# Refining a minibinder against a PqqD family protein

The target is a PqqD family protein from Chloroflexota.

Target sequence: MPVQLQIAEDVLFQTVADEAVLLNIADNHYYGLDDVATRMWQLLAEHGTEEAVIEAMLAEYDVDEATLHQDFAALVTELEQRGLIKRVDRQ

Starting binder sequence: MKRFDPEERRAEYERRAQQPPPPKWRAAARRLARRAGIDVAPDALLPQDPPAVIGEFRYRFTPLN

Structure prediction before any mutation:
């Protein structure tokens, strides 16, 4: 079963047009997301798995699947390292 | 369907990385700080620390592999 990814509890999210800012209130660090990263974040929050996010992104963007996988995996690694998301077991 | 061109995104990232964070990000960060009850001077939130580039850099460009 795929691992679930969940937005961390101490993260606030504010959109600005198609972009966004994240605030981690656990350490008061801010992060900016461009329009594509914001969409990935929203889809991650909605679906909770890499497979579902990739499928949705391929429906919305003209992109090579291998490139999208690499970019999303890199984003997840960065978000996890900064405590913005966590891996969880669900049911 | 939107185009996802890594080379074009890398060039844009490099230009933006040499500039301060966009004013719209600063304004949004200030709103978030107020909602969270963080009592800091407005300048302390943004201009000396550009927003982390994780989303803008890592996502706009293919990882350096």

All structures and binding outcomes here come from computational prediction, not from measurement.

## The binder's loops and helices

The first design carries Q48R, at a binder loop position with no stable hold on the target. Per the model, binding moves neither up nor down, so the starting design remains the running best. The arginine finds no lasting partner either, which probably explains why its charge adds little.

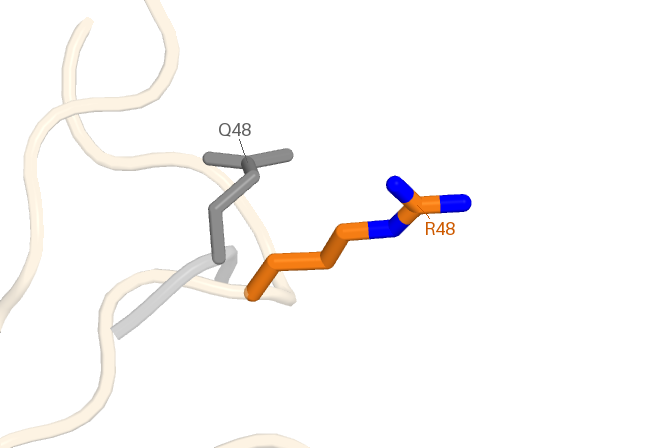
Q48R, with the old side chain gray and the new one orange; target residues, blue in other close-ups, are too distant to be drawn. In every panel, a dashed line is a polar contact in that particular model; the discussion ignores those that don't recur across predictions.

Consider R16E + K24Y. Both original residues form salt bridges with target E19, and K24 also rests against target V16. Relative to the running best, predicted affinity is lowered, and the binder cannot be placed reliably. A likely cause is that target E19 loses its positive partners and faces a repelling glutamate.

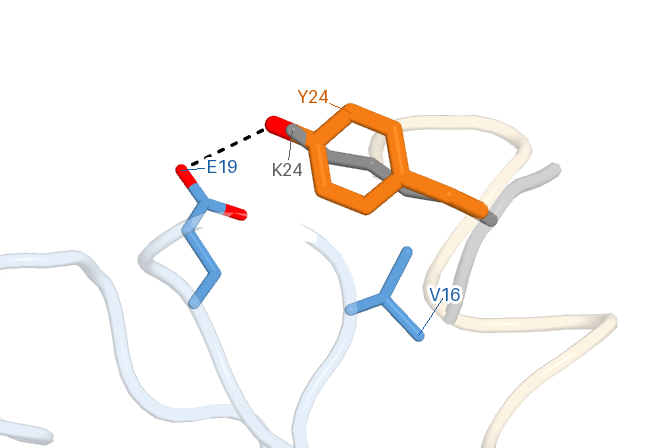
K24Y beside target V16 and E19.

Next comes R3Q + P6N + G55T + Y59L. Binder R3 and Y59 have no consistent partners, P6 grazes target T67, and G55 grazes target D34, A37 and L75. The predicted call is reduced binding, with no dependable structure to explain it. Replacing proline and glycine may upset the backbone's shape, but no single mutation can be blamed.

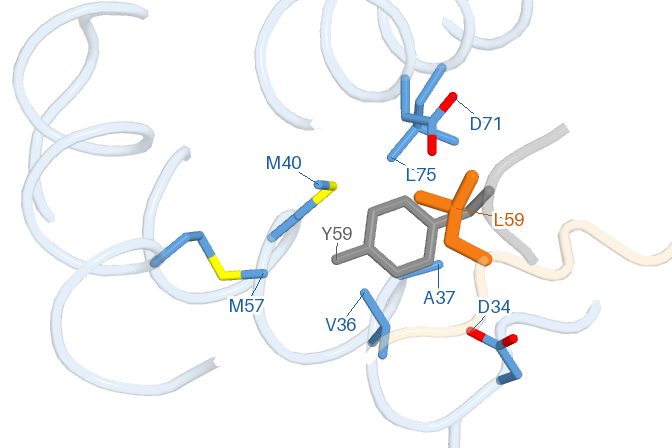
Y59L, shown with target residues including D34, A37, D71 and L75.

In R9K + A36L, the original arginine forms salt bridges with target D34 and D71, while the alanine brushes target L12, L23 and I25. Modelled binding moves downward, and the binder's placement becomes uncertain. Lysine keeps the charge but may not span the aspartates as arginine's broad tip does; alternatively, leucine may crowd its neighbors.

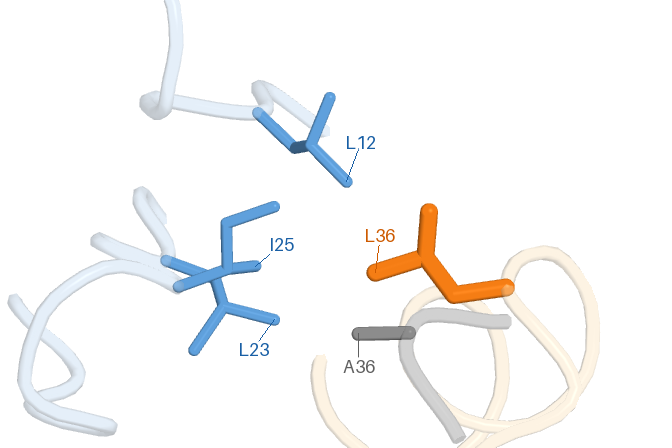
A36L beside target L12, L23 and I25.

Take K2W alone. Binder K2 lies against target Y61, and its backbone hydrogen-bonds to the backbone of target E60 and D62. Predicted affinity falls below that of the running best, and no trustworthy bound arrangement emerges. This acidic stretch of the target may suit a flexible, positive side chain better than a bulky ring.

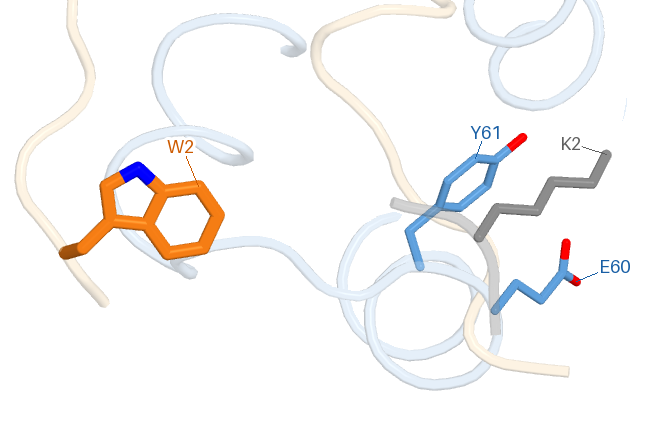
K2W laid onto the earlier design's pose, near target E60 and Y61.

K2W + W25S + A52V + E56N extends that change. Binder W25 hydrogen-bonds to target E19 and covers target V21, G32 and L33. Binder A52 pairs its backbone with target Y30 and meets target Y31, while binder E56 skims target D34. The prediction is weaker binding, without a settled pose. Serine probably forfeits the tryptophan's broad packing, though K2W alone already causes a loss.

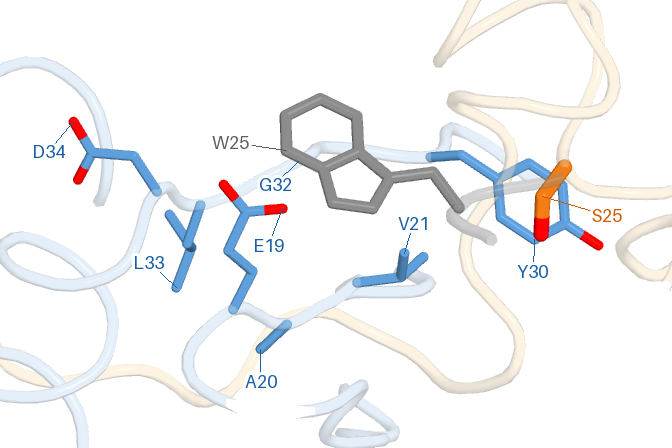
W25S laid onto the earlier design's pose, with target residues including E19, V21, G32 and L33.

R9S + L32R + A36I + R58Q revisits binder positions 9 and 36. It also replaces L32, which nestles among target L12, Q14, V21 and L23, and R58, which has no regular partner. Per the model, binding moves sharply downward, and the complex is poorly defined. Losing the salt bridges to target D34 and D71 and pushing a charge into a largely nonpolar patch are both plausible costs.

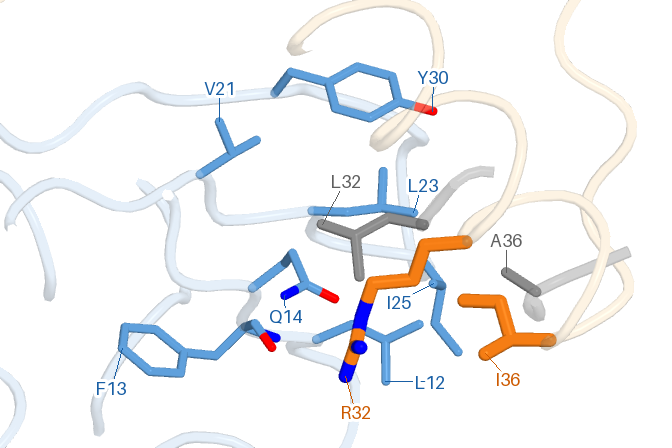
L32R + A36I laid onto the earlier design's pose, with target residues including L12, V21, L23 and I25.

## The binder's second strand and N-terminus

Consider R35E + V53G + E56M + R58A, still made on the starting design. Binder R35 lightly touches target F13 and Q14, E56 skims target D34, and V53 and R58 have no firm contacts. Predicted affinity is raised, and this becomes the running best, with all four mutations carried forward.

The binder shifts on the target. Its M56 now packs against target Y31, L33, L75 and L79, and its A58 against target Y31. Binder G53 only grazes target D71, and E35 has no stable partner. Elsewhere, binder F4, P51 and I54 gain contact with target M40, E78 and A74, respectively. Filling a hydrophobic patch from position 56 is an attractive explanation, but the mutations arrive together and share the credit.

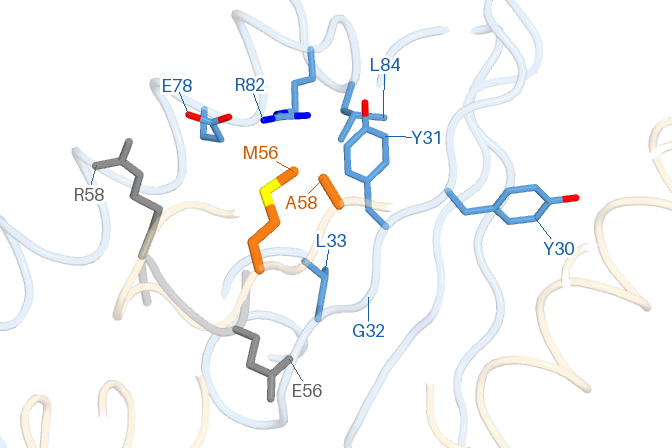
E56M + R58A with target residues including Y31, L33, E78 and R82.

K2R again replaces the lysine beside target E60, Y61 and D62. The predicted call is essentially unchanged binding, so K2 stays. Arginine preserves the backbone bonds and packing, and adds a salt bridge to target D18 and a hydrogen bond to target Y61, while binder I38 leaves target N28. Unlike tryptophan, it remains flexible and positive, which may be why it is tolerated. Its new polar contacts may only repay the cost of displacing water.

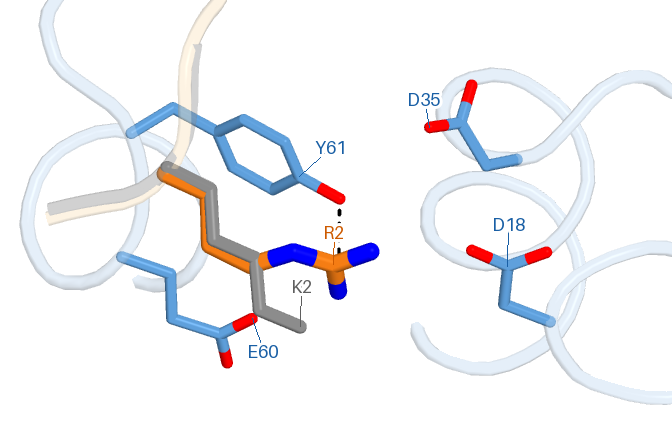
K2R with target D18, D35, E60 and Y61.

R9V + G55I alters the surroundings of target D34. Binder R9 bridges target D34 and D71 and leans on target V36, while G55 now makes a backbone hydrogen bond with target D34. Modelled binding moves far below the running best, with no reliable pose. Valine cannot form salt bridges, and a branched side chain may not fit where glycine brings the backbones together.

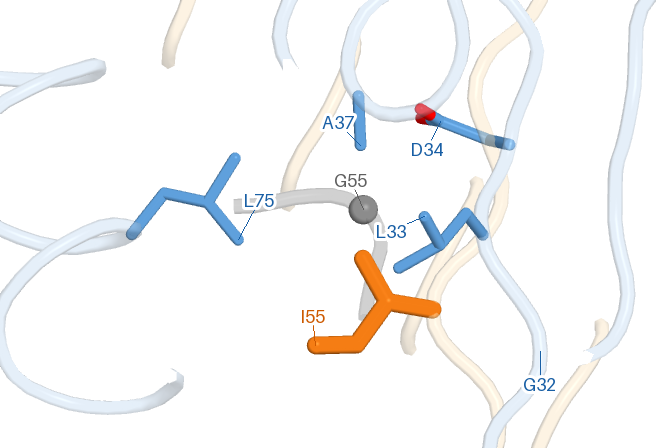
G55I laid onto the earlier design's pose, with target residues including D34, A37 and L75.

Now take I54V, which shortens a binder loop residue lying against target A74, L75 and E78. Predicted affinity rises, and V54 joins the running best. Valine keeps the same partners, and binder F61 gains a backbone hydrogen bond with target N28. Perhaps the smaller side chain lets the adjoining strand settle more closely against the target.

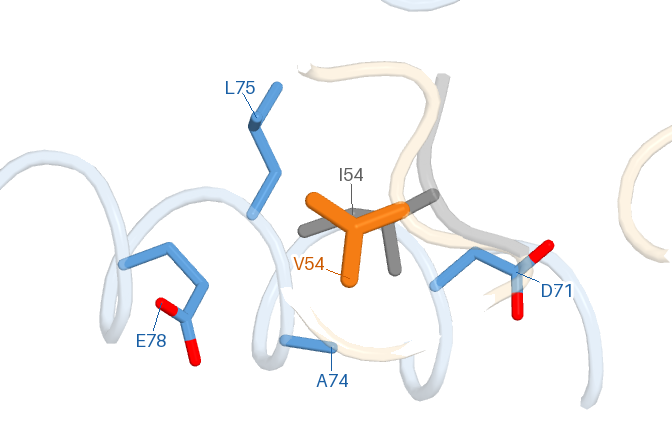
I54V beside target D71, A74, L75 and E78.

The next design is K2Y + F4V + G55R + Y59W. Binder K2 and G55 make the backbone bonds already described, F4 sits among target V36, M40, Y61, V63, L68 and D71, and Y59 both packs and pairs its backbone with target Y30. The prediction is much weaker binding.

Binder W59 keeps its predecessor's contacts, but Y2 loses the backbone bonds and V4 reaches only target V36, Y61 and V63. Binder R55 trades its backbone bond for a salt bridge to target D71, and V54 leaves target A74 and L75. The new charge pair apparently cannot offset these losses.

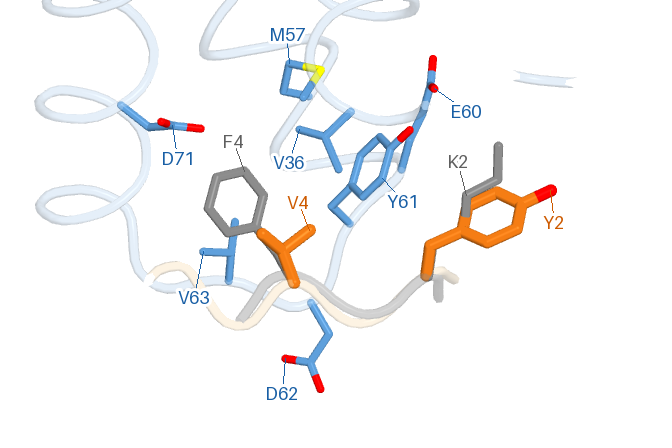
F4V + K2Y with target residues including V36, Y61, D62 and V63.

F57W enlarges a binder strand residue whose backbone hydrogen-bonds to target G32. Per the model, binding moves downward, so F57 stays. Tryptophan keeps that bond and adds packing against target G32, L33 and D34. However, binder W25 loses its contact with target V16 and its hydrogen bond to target E19 while picking up target Y30, and binder P6 leaves target T67. The larger ring may gain its contacts by disturbing a better placed neighbor.

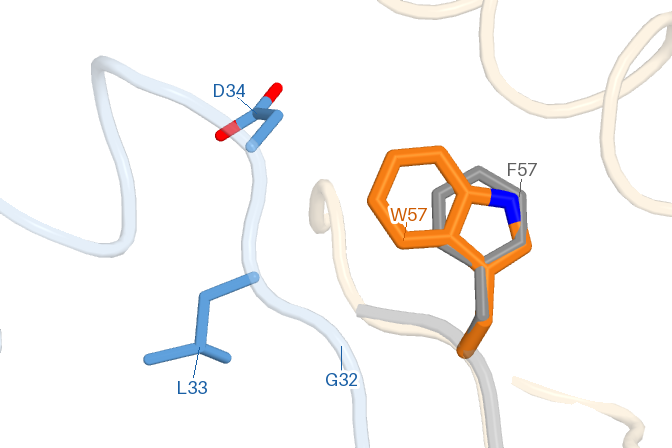
F57W beside target G32, L33 and D34.

## The target's strands and the adjoining helix

Consider R31E + M56L. Binder R31 only brushes target Q14, whereas M56 contacts target Y31, L33, L75, E78 and R82 in the running best. Predicted affinity is raised, and both mutations are carried forward. Binder E31 still just brushes target Q14, and L56 packs against target Y31, L33, E78 and L79. Leucine is less flexible than methionine and may fit this patch at a lower cost, although the charge reversal could also contribute.

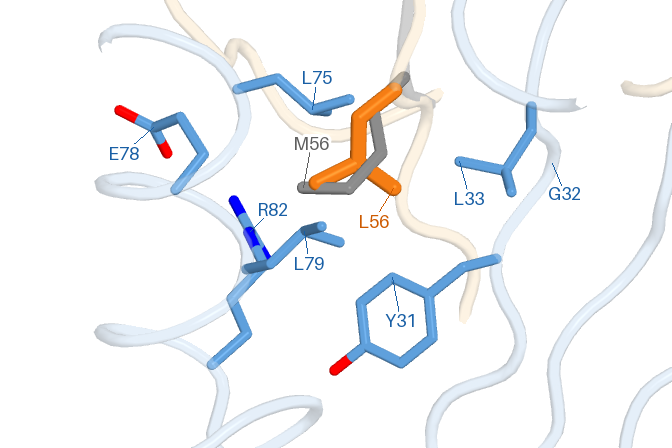
M56L with target residues including Y31, L33, E78 and L79.

In A29S + L32W + Q48M + Y59L, the original A29 and Y59 both rest on target Y30. Binder L32 fits among target L12, F13, Q14, V21 and L23, and Q48 by now hydrogen-bonds to target H29. The predicted call is greatly reduced binding.

Binder S29 and L59 hold on to target Y30, and W32 even adds target L22, but M48 loses the hydrogen bond. Binder A28, A36 and P51 also part from target V21, I25 and E78, respectively. One possibility is that the tryptophan props the second helix away from the target.

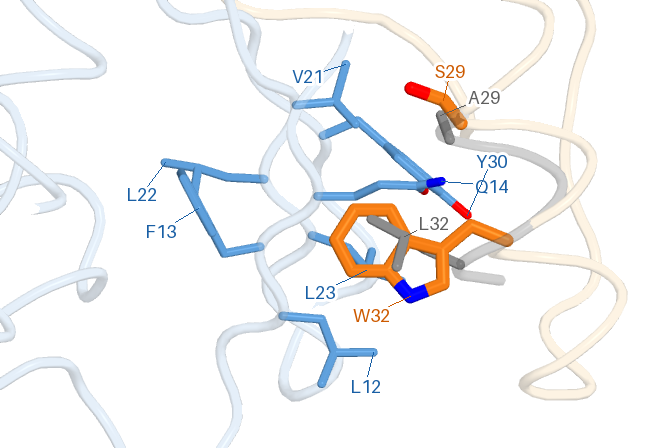
L32W + A29S with target residues including L12, V21, L23 and Y30.

V54G + L56M removes the side chain facing target A74, L75 and E78, and replaces the leucine beside target Y31, L33, E78 and L79. Modelled binding moves downward from the running best. Binder G54 makes only glancing contacts, and although M56 spreads to target L75 and R82, binder F61 loses its backbone bond to target N28. Since valine also outperforms isoleucine, position 54 may need an intermediate size, but the return to methionine confounds the comparison.

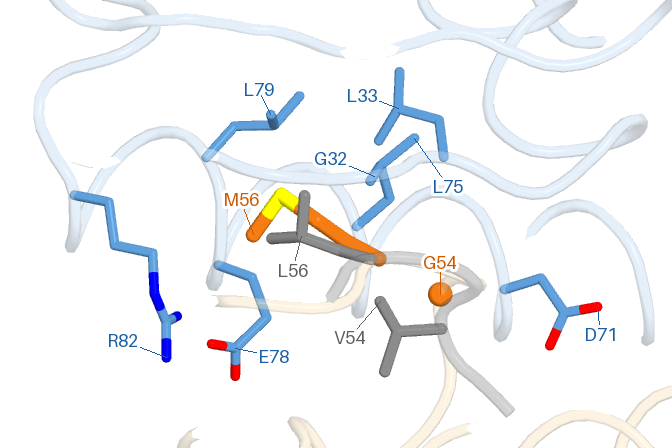
L56M + V54G with target residues including L33, L75, E78 and L79.

Take K2L + W25H + P42M + A58H. Binder K2 lies along target E60 to D62, W25 covers target V16, E19, V21, G32 and L33, and P42 and A58 touch target Y30 and Y31, respectively. Predicted affinity is lowered, leaving the running best unchanged.

Binder L2 retains the backbone bonds, and H58 adds a hydrogen bond to target H29, but M42 loses its hold. Binder H25 still hydrogen-bonds to target E19, yet no longer covers target V16, G32 or L33. Lost nonpolar packing may outweigh the added polar contact.

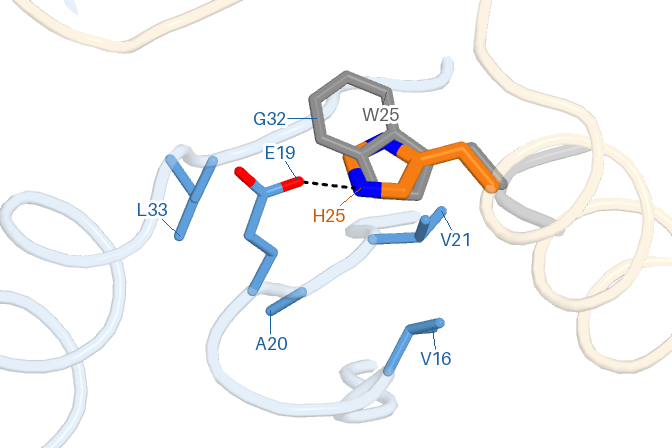
W25H with target residues including V16, E19, V21 and L33.

## The target's loop around Y61

M1R replaces the binder's first residue, which lies across target A59, E60, Y61 and D62. The prediction is much weaker binding, so M1 stays. Arginine keeps most of that packing and hydrogen-bonds to the backbone of target L58 and Y61. Elsewhere, binder A36 leaves target I25, and binder F61 loses both target L23 and its backbone bond to target N28. The local contacts do not explain so large a drop, though the binder may be seated differently.

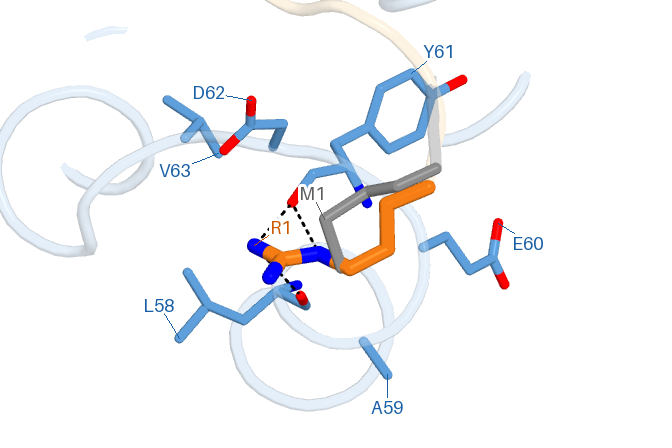
M1R beside target L58 through V63.

## What this target wants from a binder

The overall best design carries R31E + R35E + V53G + I54V + E56L + R58A. It is predicted to bind far better than the start, and its interface is modelled with confidence.

Final binder sequence: MKRFDPEERRAEYERRAQQPPPPKWRAAARELAREAGIDVAPDALLPQDPPAGVGLFAYRFTPLN

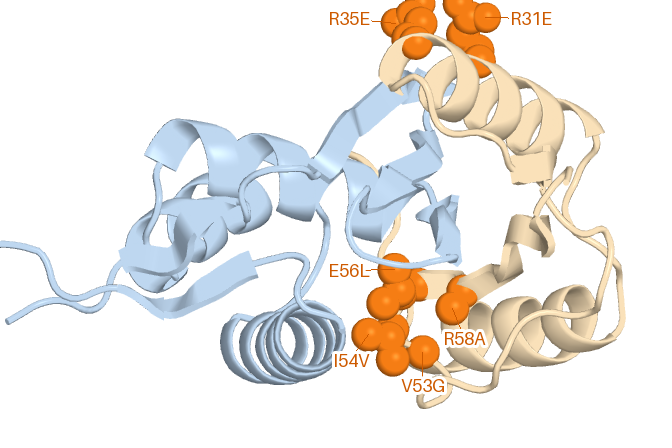
The whole final complex, with the target pale blue, the binder pale orange, and side chains that differ from the start as orange spheres.

The predictions favor a binder that pairs its backbone with the target's, through binder G55, F57, Y59 and F61 opposite target D34, G32, Y30 and N28. Alongside this pairing they favor modest nonpolar side chains: valine at 54 against the target helix, leucine at 56 between that helix and the strand, and alanine at 58 on target Y31. Of these gains, only I54V is isolated by a single mutation.

The favored design also keeps its original anchors. On the binder's second helix, W25 offers a broad ring and a hydrogen bond to target E19, and L32 fits the patch around target V21 and L23. Binder R9 supplies positive charge to target D34 and D71, as R16 does to target E19. Support for these choices comes from contacts and combined mutations. Near target Y61, the predictions favor methionine at binder position 1, lysine or arginine at 2 and, less directly, phenylalanine at 4.

The predictions argue against tryptophan at binder positions 2 and 57 and arginine at 1. More tentatively, they disfavor adding a side chain at 55, removing the one at 54, shrinking W25, replacing R9, or putting charge or bulk at 32. Extra local contacts often accompany a predicted loss here, so judge each mutation by what it preserves across the whole interface.